Design review of an antibody Fv against a bacterial phasin domain-containing protein

The starting design is an antibody Fv that sits across a helical surface of a bacterial phasin domain-containing protein, with both its heavy and light chains making contact. All structures and binding effects described here are predicted by computation, and none has been measured.

Target sequence: MYTEFFKTFSDQTEKNFEPYIKFNKLVTKNVEVLTELQLNAIRTYSDLGLAQMKAASEIKDVTSLTSFNSQQLGVLNKLSQQMMDDSKKLQNIAKEFKDDVEKLASENLKTVTPA

Starting design: VH: EVQLQQSGPELVKPGASVKMSCKASGYSFNLFEMHWVKQKPGQGLEWIGYIYPGDSNTKYNEKFKGKATLTSDKSSSTAYMELSSLTSEDSAVYYCARGQTMEYWGQGTLVTVSA VL: DIVMTQSPATLSVTPGDRVSLSCRASQSVLSHLHWYRQKSHESPRLLIKYVSTRASGIPSRFSGSGSGSDFTLSINSVEPEDVGVYYCQNSFNLPYTFGSGTKLEIK

This is the structural model for those sequences.
């Protein structure tokens, strides 16, 4: 009898905390993904910027100016492609988070609204 | 914990195709790049390409365009690579690896092309 | 394609030694250089990302340095478990490319 009583109480307590645990795991997952994307982006864009500043500082004649202009076009293409890829990843991360939160909220409404 | 489980060894004839799989678990499959790497016996590593399962965007090493095709299935959290028109040069171990810096690797799939 | 050249091809050492493995790119890869170790019959394992950042779970005896086109992986005090082939990898431009590898052996 006492063992059954404690088990019932323990089971109900675990059920009440489960939605909060699931939400915290969801937030943690998304923070991890966003952090990785942001750190990689900062690294890449900073490297491209520093490379262009170094190349500009080495211009001293028509030949080095021509080489700089050719490199600049290549860097702009790489930058544009990188920004498009990062934007698509960010949009996907936001969409997946929104969908997951809505799914979790729907599940909680079913468990909280008894007849 | 992140796990990448690859399909078993394949023995195939020249001219055929093979499709191998990489099943992911322990993370959000749609939110991380999946890379593929070739290693011929006793040799080094060669990058094939990647797929981003979130939007199915792919990037290929030009050497493998027309040879390798990368796909994924969100519902099963599985990435696939198909190699076509097999020759003896395609005999190798093929790895899947997750993330922009390839921090998690599968165990490899051995493909042997033999007449 | 950016060619990654590693030296030496083989390095035989005694446990406790400090060792340095060299990697040179045929053109600048800025800081987009990563290091992997592959033990016999195993998958590669990421050791160092972006020149100097250790991957999760990698012992502090591993460190990386360099920039642009010349890079070094250092192992402060080699342990027997460090036997394997070490690869550097470029992720600055497509295609991503790996070096030929440095095989580390224990005497």
């Amino acid at each position: 009898m006492y063992t059954e009583f404690f088990k019932t109480f323990s089971d109900q307590t675990e059920k009440n905390f489960e939605p909060y645990i699931k939400f915290n795991k969801l937030v943690t997952k998304n923070v991890e993904v966003l952090t990785e994307l942001q750190l990689n982006a900062i690294r890449t864009y900073s490297d491209l910027g520093l490379a262009q500043m170094k190349a500009a500082s080495e211009i001293k004649d028509v030949t080095s100016l021509t080489s700089f202009n050719s490199q600049q076009l290549g860097v702009l293409n790489k930058l544009s492609q990188q920004m498009m890829d990062d934007s698509k990843k960010l949009q996907n991360i936001a969409k997946e988070f929104k969908d997951d939160v809505e799914k979790l909220a729907s599940e909680n409404l079913k468990t909280v609204t008894p007849a | 914990e992140v796990q990448l489980q690859q399909s078993g060894p394949e023995l195939v004839k020249p001219g055929a195709s093979v499709k191998m799989s990489c099943k992911a678990s322990g993370y959000s499959f749609n939110l991380f790049e999946m890379h593929w790497v070739k290693q011929k016996p006793g040799q080094g590593l060669e990058w094939i390409g990647y797929i981003y399962p979130g939007d199915s965007n792919t990037k290929y090493n030009e050497k493998f365009k027309g040879k390798a095709t990368l796909t994924s299935d969100k519902s099963s959290s599985t990435a696939y690579m198909e190699l076509s028109s097999l020759t003896s040069e395609d005999s190798a171990v093929y790895y899947c690896a997750r993330g922009q810096t390839m921090e998690y690797w599968g165990q490899g799939t051995l493909v042997t092309v033999s007449a | 394609d950016i060619v990654m050249t590693q030296s030496p091809a083989t390095l035989s050492v005694t446990p406790g030694d400090r060792v340095s493995l060299s990697c040179r790119a045929s053109q600048s890869v800025l800081s987009h250089l990563h290091w992997y170790r592959q033990k016999s019959h195993e998958s590669p394992r990421l050791l160092i990302k972006y020149v100097s950042t250790r991957a999760s779970g990698i012992p502090s005896r591993f460190s990386g340095s360099g920039s642009g086109s010349d890079f070094t992986l250092s192992i402060n005090s080699v342990e027997p478990e460090d036997v394997g082939v070490y690869y550097c990898q470029n992720s600055f431009n497509l295609p991503y490319t790996f070096g030929s590898g440095t095989k580390l052996e224990i005497k």

Numbering is sequential along each chain and follows no antibody scheme. Binder residues are labelled heavy or light, and unlabelled residues belong to the target. The heavy loops cover Lys29, Val33, Asn40 and the stretch from Asp85 to Glu96, while the light loops meet Asn40 through Ala51 and reach Lys78. Each trial is compared with the template, the best design so far.

Trial 1 makes heavy Gln100Lys in CDR-H3, where the glutamine packs against Asn40 and hydrogen bonds to it. Predicted affinity is essentially unchanged, and the template stays. The lysine gives up Asn40 and lies near the like charge of Lys89. The contacts do not explain why this costs so little.

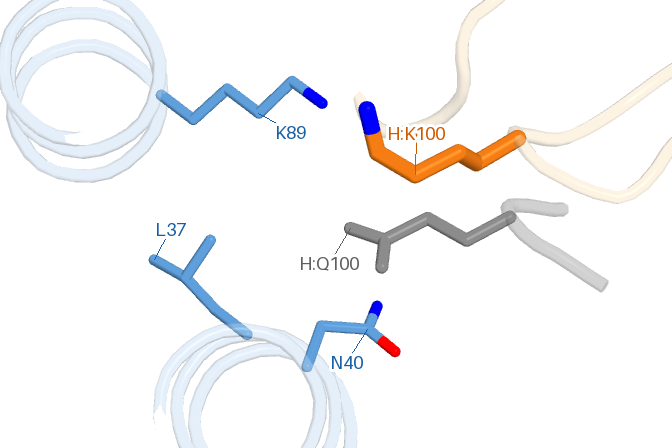
Heavy Gln100Lys is shown with Leu37, Asn40 and Lys89, with the old side chain in gray, the new one in orange and target residues in blue. The close-ups each come from a single predicted structure, whose polar contacts are dashed; only those that persist from model to model count as bonds in the text.

Trial 2 combines heavy Ser28Glu, heavy Asp55Thr and light Phe92Arg. The serine hydrogen bonds to Lys29, the aspartate grazes Lys88, and the phenylalanine packs against Leu48 and Lys78, bonding to the latter through the backbone. This is a poorer predicted binder and is dropped. It cannot be placed reliably on the target, so its contacts are unknown. An arginine beside Lys78 could be repelled, but no single mutation can be blamed.

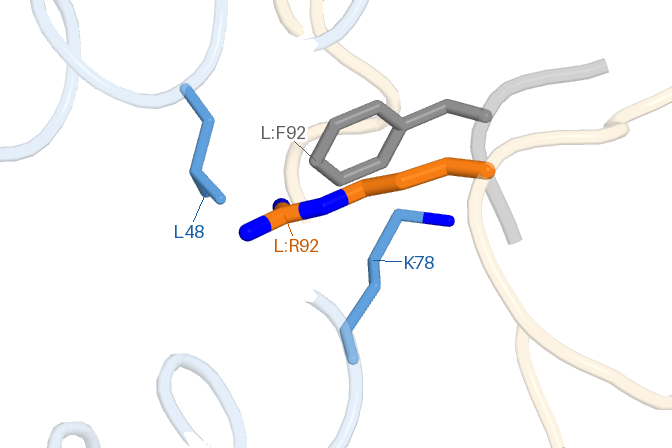
Light Phe92Arg is shown with Leu48 and Lys78.

Trial 3 makes heavy Ser28Leu in CDR-H1, replacing the serine that hydrogen bonds to Lys29. The mutation is expected to enhance affinity and enters the template. Leucine packs against Lys29 instead. Lysine has a long hydrocarbon stem, and covering it may be worth more than an exposed hydrogen bond that competes with water.

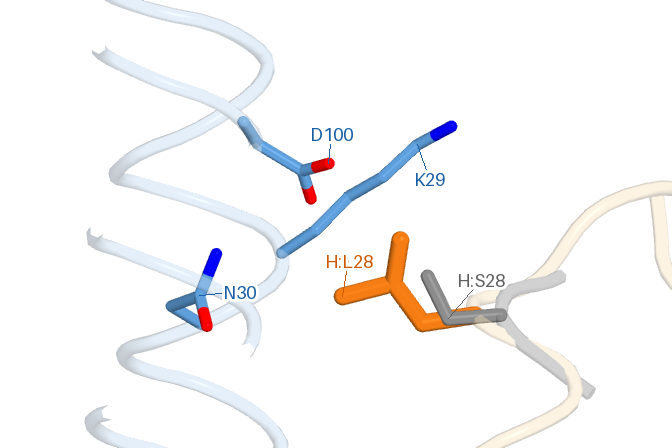
Heavy Ser28Leu is shown with Lys29, Asn30 and Asp100.

Trial 4 makes heavy Phe32Tyr, at a CDR-H1 ring that rests on Val33. The modelled interaction gets stronger, and the tyrosine is kept. The ring still rests on Val33, and no new contact accounts for the gain here. Its hydroxyl may suit the nearby Glu36, to which it hydrogen bonds in later models.

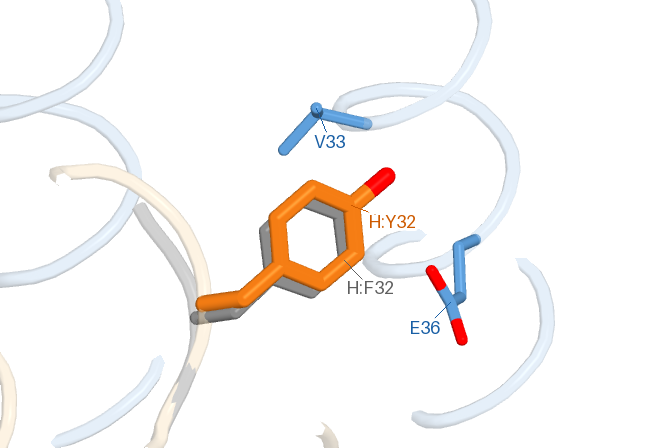
Heavy Phe32Tyr is shown with Val33 and Glu36.

Trial 5 pairs light Leu30Phe with light His32Phe in CDR-L1. In the current template, the leucine packs against Asp47 and Leu48, and the histidine only brushes Thr44 and Asp47. The pair is favored by the calculation, and both are carried forward. Light Phe30 spans Leu48, Ala51, Gln71 and Val75, while light Phe32 lies against Thr44, Leu48 and Lys78. Light Ser91 also gains a backbone hydrogen bond to Lys78, and heavy Glu33 packs against Lys89. The rings probably cover this largely nonpolar patch more fully, though the trial does not separate their contributions.

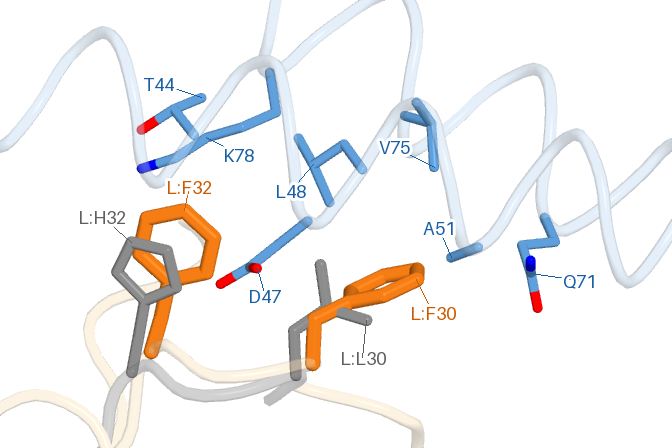
Light Leu30Phe and His32Phe are shown with Thr44, Asp47, Leu48, Ala51, Gln71, Val75 and Lys78.

Trial 6 combines heavy Leu28Arg, light Phe32Asn and light Phe92Ile. The leucine touches Lys29 and Asn30, light Phe32 covers Thr44, Leu48 and Lys78, and light Phe92 packs and bonds with Lys78. The result is expected to be a much weaker binder and is discarded. The arginine forms a salt bridge with Asp100, the asparagine hydrogen bonds to Asp47, and the isoleucine retains only the backbone bond. Light Phe30 also loses Leu48. The new polar contacts apparently cannot repay so much lost packing.

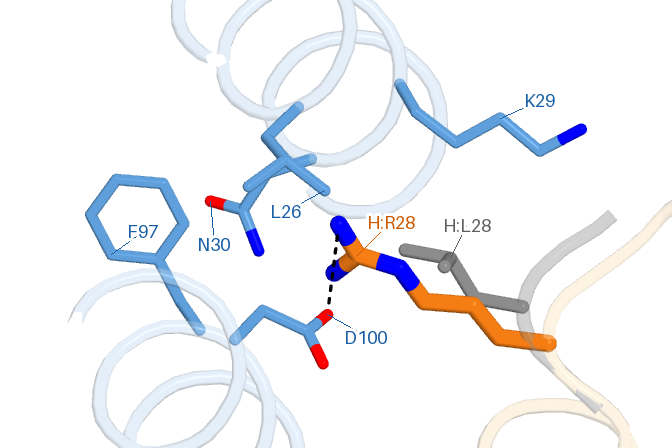
Heavy Leu28Arg is shown with Leu26, Lys29, Asn30, Phe97 and Asp100.

Trial 7 makes light Tyr50Gln and light Phe92Leu. The CDR-L2 tyrosine hydrogen bonds to Asn40 and packs against Arg43, while the CDR-L3 phenylalanine holds Lys78. The modelled interaction gets weaker, so neither is kept. The glutamine only skims Asp47, Leu48 and Ala51, and the leucine keeps the backbone bond without the packing. The Fv shifts, bringing heavy Leu31 and Tyr32 onto Glu36 but separating heavy Leu28 from Lys29 and heavy Asn30 from Glu96. One or both rings may help fix the orientation.

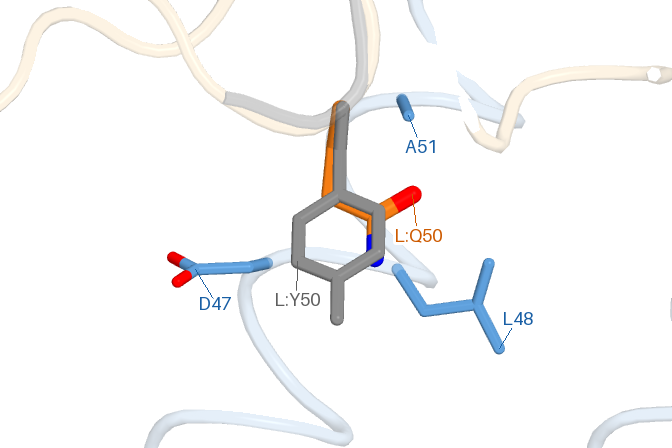
Light Tyr50Gln is shown with Asp47, Leu48 and Ala51, with the old binder laid onto the new pose.

Trial 8 combines heavy Tyr27Lys, Leu28Ile and Tyr50Phe. The tyrosines make only glancing contact, with Lys29 and Asp85 respectively, and the leucine packs against Lys29 and Asn30. The set is disfavored by the calculation and left behind. Again the Fv shifts: the isoleucine lands on Val33 and Glu36, the lysine just reaches Glu36, and the phenylalanine has no lasting partner. Heavy Leu31 and Tyr32 gain Glu36, but heavy Asn30 loses Glu96 and heavy Leu31 loses Ile93. That seems a poor exchange, whichever mutation drives it.

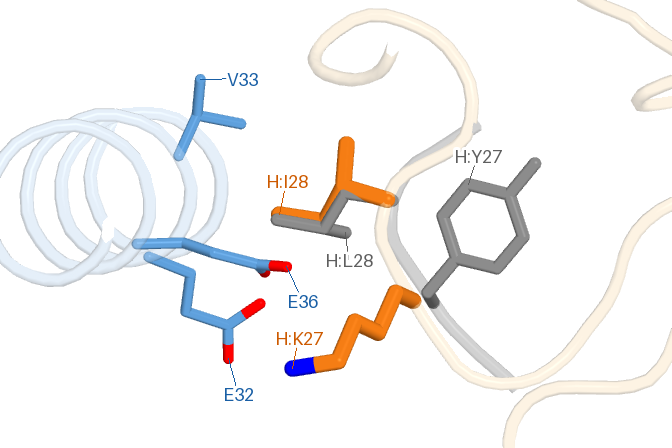
Heavy Leu28Ile and Tyr27Lys are shown with Glu32, Val33 and Glu36, with the old binder laid onto the new pose.

Trial 9 makes heavy Asn57Ser, heavy Gln100Lys and light Leu94Phe. Of the old residues, only the glutamine has a steady contact, its hydrogen bond to Asn40. This is a better predicted binder, and all three mutations join the template. The lysine now forms a salt bridge with Asp85, although it remains near Lys89 and heavy Glu33 also comes close to Asp85. The other new residues make no steady contact. The bridge is a plausible cause, but the same lysine was neutral alone in trial 1, so credit belongs to the set.

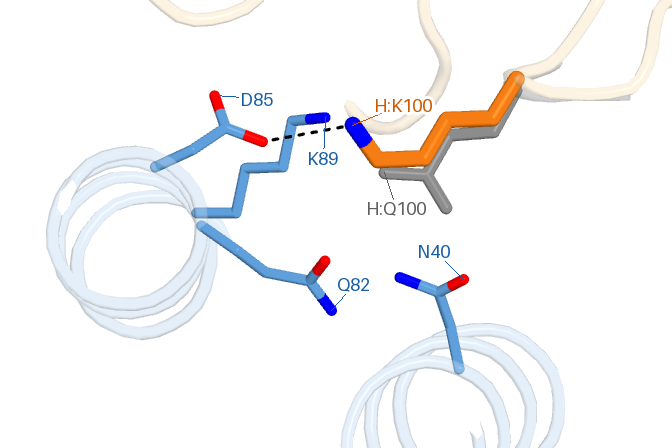
Heavy Gln100Lys is shown with Asn40, Gln82, Asp85 and Lys89.

Trial 10 makes heavy Leu31Phe, at a CDR-H1 leucine that nestles among Val33, Asn92, Ile93 and Glu96. It is expected to reduce affinity, and the leucine stays. The ring keeps these partners except Asn92. Heavy Leu28 loses Asn30, while heavy Asp55 gains packing on Lys88. The site may be too tight to take a ring without disturbing the loop.

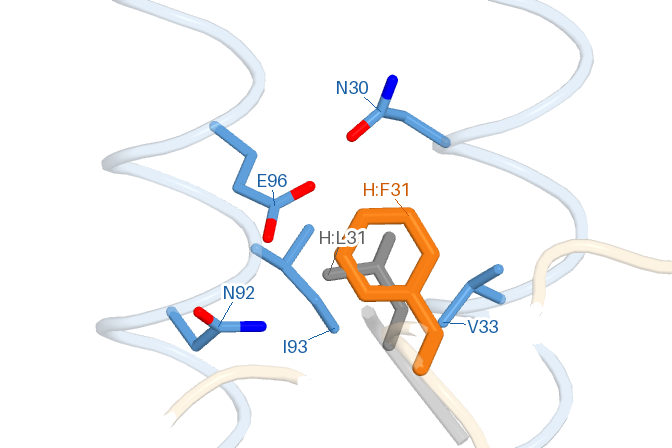
Heavy Leu31Phe is shown with Asn30, Val33, Asn92, Ile93 and Glu96.

Trial 11 makes heavy Leu31Ala, replacing the same leucine between Val33 and the Asn92 to Glu96 stretch. The modelled interaction is about as strong as before, and the template is retained. Alanine touches only Val33, and heavy Tyr52 loses its hydrogen bond to Asn92. Despite its many neighbors, the leucine seems to add little, and the site appears to tolerate less bulk more readily than more.

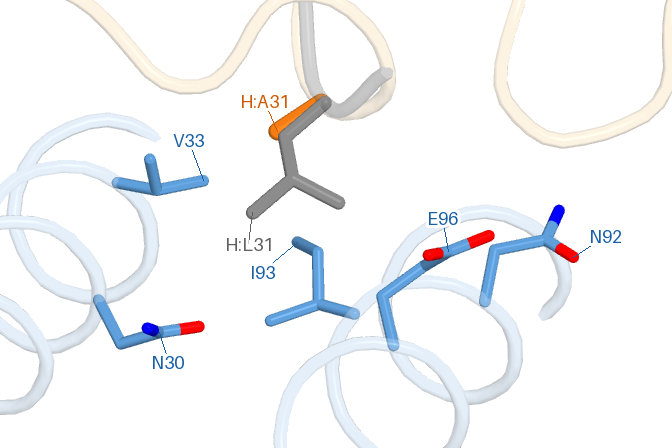
Heavy Leu31Ala is shown with Asn30, Val33, Asn92, Ile93 and Glu96.

Trial 12 makes light Phe30Leu, restoring the starting residue in place of the ring on Leu48, Ala51, Gln71 and Val75. The variant is expected to be a weaker binder, so the phenylalanine remains. Leucine makes only faint contact with Leu48 and Ala51. This isolates the value of light Phe30 and suggests that the patch needs a side chain broad enough to reach Gln71 and Val75 too.

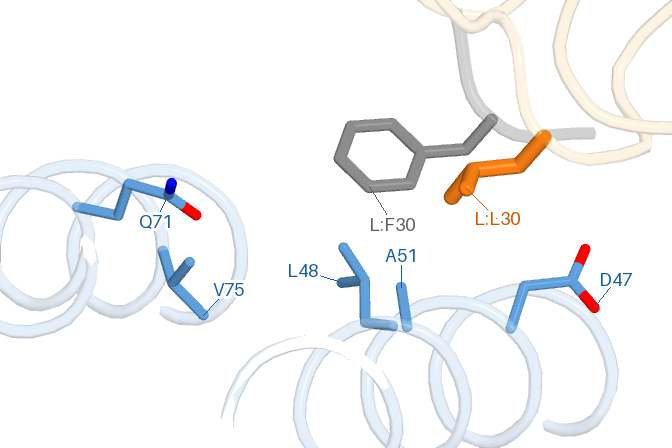
Light Phe30Leu is shown with Asp47, Leu48, Ala51, Gln71 and Val75.

Trial 13 pairs heavy Tyr32Asn with light Phe30Lys. The tyrosine packs against Val33 and Glu36 and hydrogen bonds to the latter, while the phenylalanine covers the patch from Leu48 to Val75. The pair is strongly disfavored by the calculation and is not kept. The Fv adopts a different pose, with the asparagine grazing Asn40 and the lysine lying along Gln71, Gly74 and Val75. Removing an aromatic anchor from each chain probably leaves too little to hold the original placement.

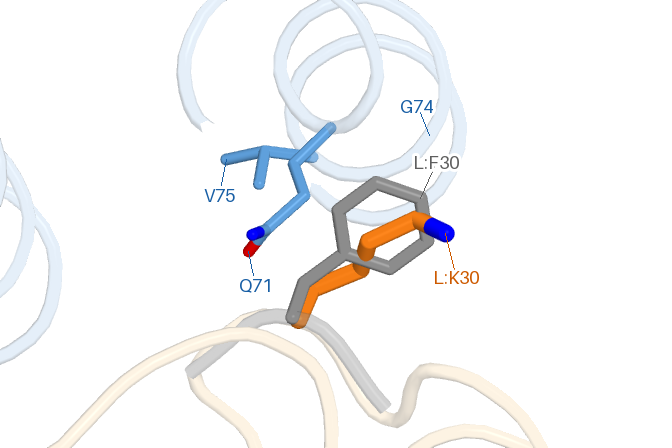
Light Phe30Lys is shown with Gln71, Gly74 and Val75, with the old binder laid onto the new pose.

Trial 14 makes light Tyr50His, at the tyrosine that bonds to Asn40 and leans on Arg43. Expected affinity hardly moves, and the template keeps tyrosine. Histidine still packs against Arg43 and hydrogen bonds to it instead of Asn40, while heavy Asp55 gains packing on Lys88. Either polar ring seems adequate here.

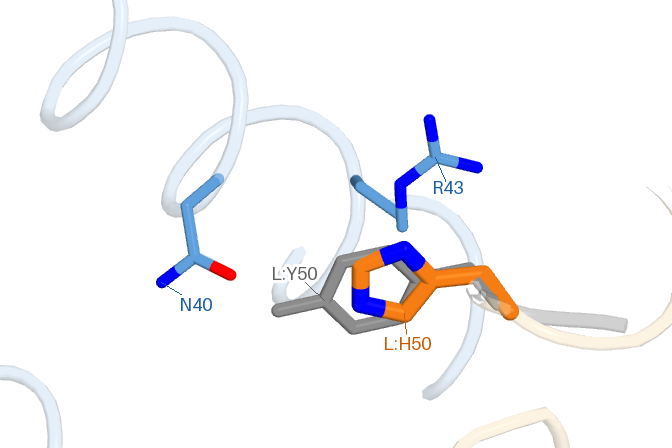
Light Tyr50His is shown with Asn40 and Arg43.

Trial 15 restores starting residues through heavy Leu28Ser, heavy Lys100Gln and light Phe30Leu. The outgoing residues supply, respectively, packing on Lys29 and Asn30, the Asp85 salt bridge, and cover from Leu48 to Val75. The reversions together are expected to reduce affinity and are dropped. Serine scarcely reaches Lys29, glutamine returns to Asn40, and leucine packs only on Ala51. Light Phe92 gains Gly74 and light Phe94 gains Gln81, but light Phe92 loses its backbone bond to Lys78, and the salt bridge from heavy framework Lys74 to Glu96 disappears. The decline agrees with trials 3 and 12, without settling the worth of heavy Lys100.

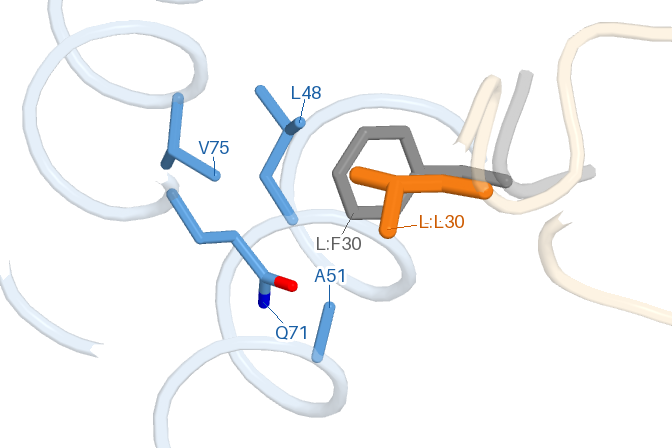
Light Phe30Leu is shown with Leu48, Ala51, Gln71 and Val75.

The best design overall comes from trial 9 and carries heavy Ser28Leu, Phe32Tyr, Asn57Ser and Gln100Lys with light Leu30Phe, His32Phe and Leu94Phe. It is a far better predicted binder than the start, though its modelled interface is only moderately certain.

Final design: VH: EVQLQQSGPELVKPGASVKMSCKASGYLFNLYEMHWVKQKPGQGLEWIGYIYPGDSSTKYNEKFKGKATLTSDKSSSTAYMELSSLTSEDSAVYYCARGKTMEYWGQGTLVTVSA VL: DIVMTQSPATLSVTPGDRVSLSCRASQSVFSFLHWYRQKSHESPRLLIKYVSTRASGIPSRFSGSGSGSDFTLSINSVEPEDVGVYYCQNSFNFPYTFGSGTKLEIK

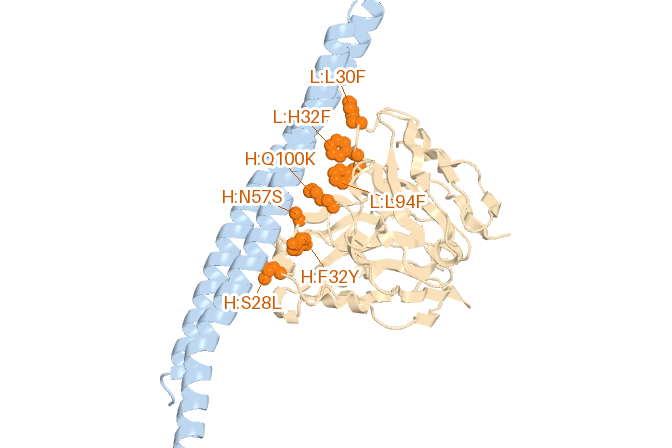
The whole final complex is shown with the target in pale blue, the binder in pale orange and the side chains that differ from the start as orange spheres.

Against this target, the predictions favor broad packing on the helices, with polar contacts around it. The clearest preferences are phenylalanine at light 30 over Leu48, Ala51, Gln71 and Val75, leucine at heavy 28 against Lys29, and tyrosine at heavy 32 beside Val33 and Glu36. They also support phenylalanines at light 32 and 92 around Lys78, and lysine at heavy 100 facing Asp85, although that support comes from combined mutations. Light 50 accepts tyrosine or histidine against Arg43, and heavy 31 accepts leucine or alanine. The best model also retains heavy Asn30 on Glu96, heavy Glu33 on Lys89, heavy Tyr52 on Asn92 and light Ser31 on Asp47, none of which is mutated directly. The calculations argue against phenylalanine at heavy 31, against combinations that trade aromatic packing for small polar or charged side chains, and against changes that pull CDR-H1 away from Lys29 and Glu96.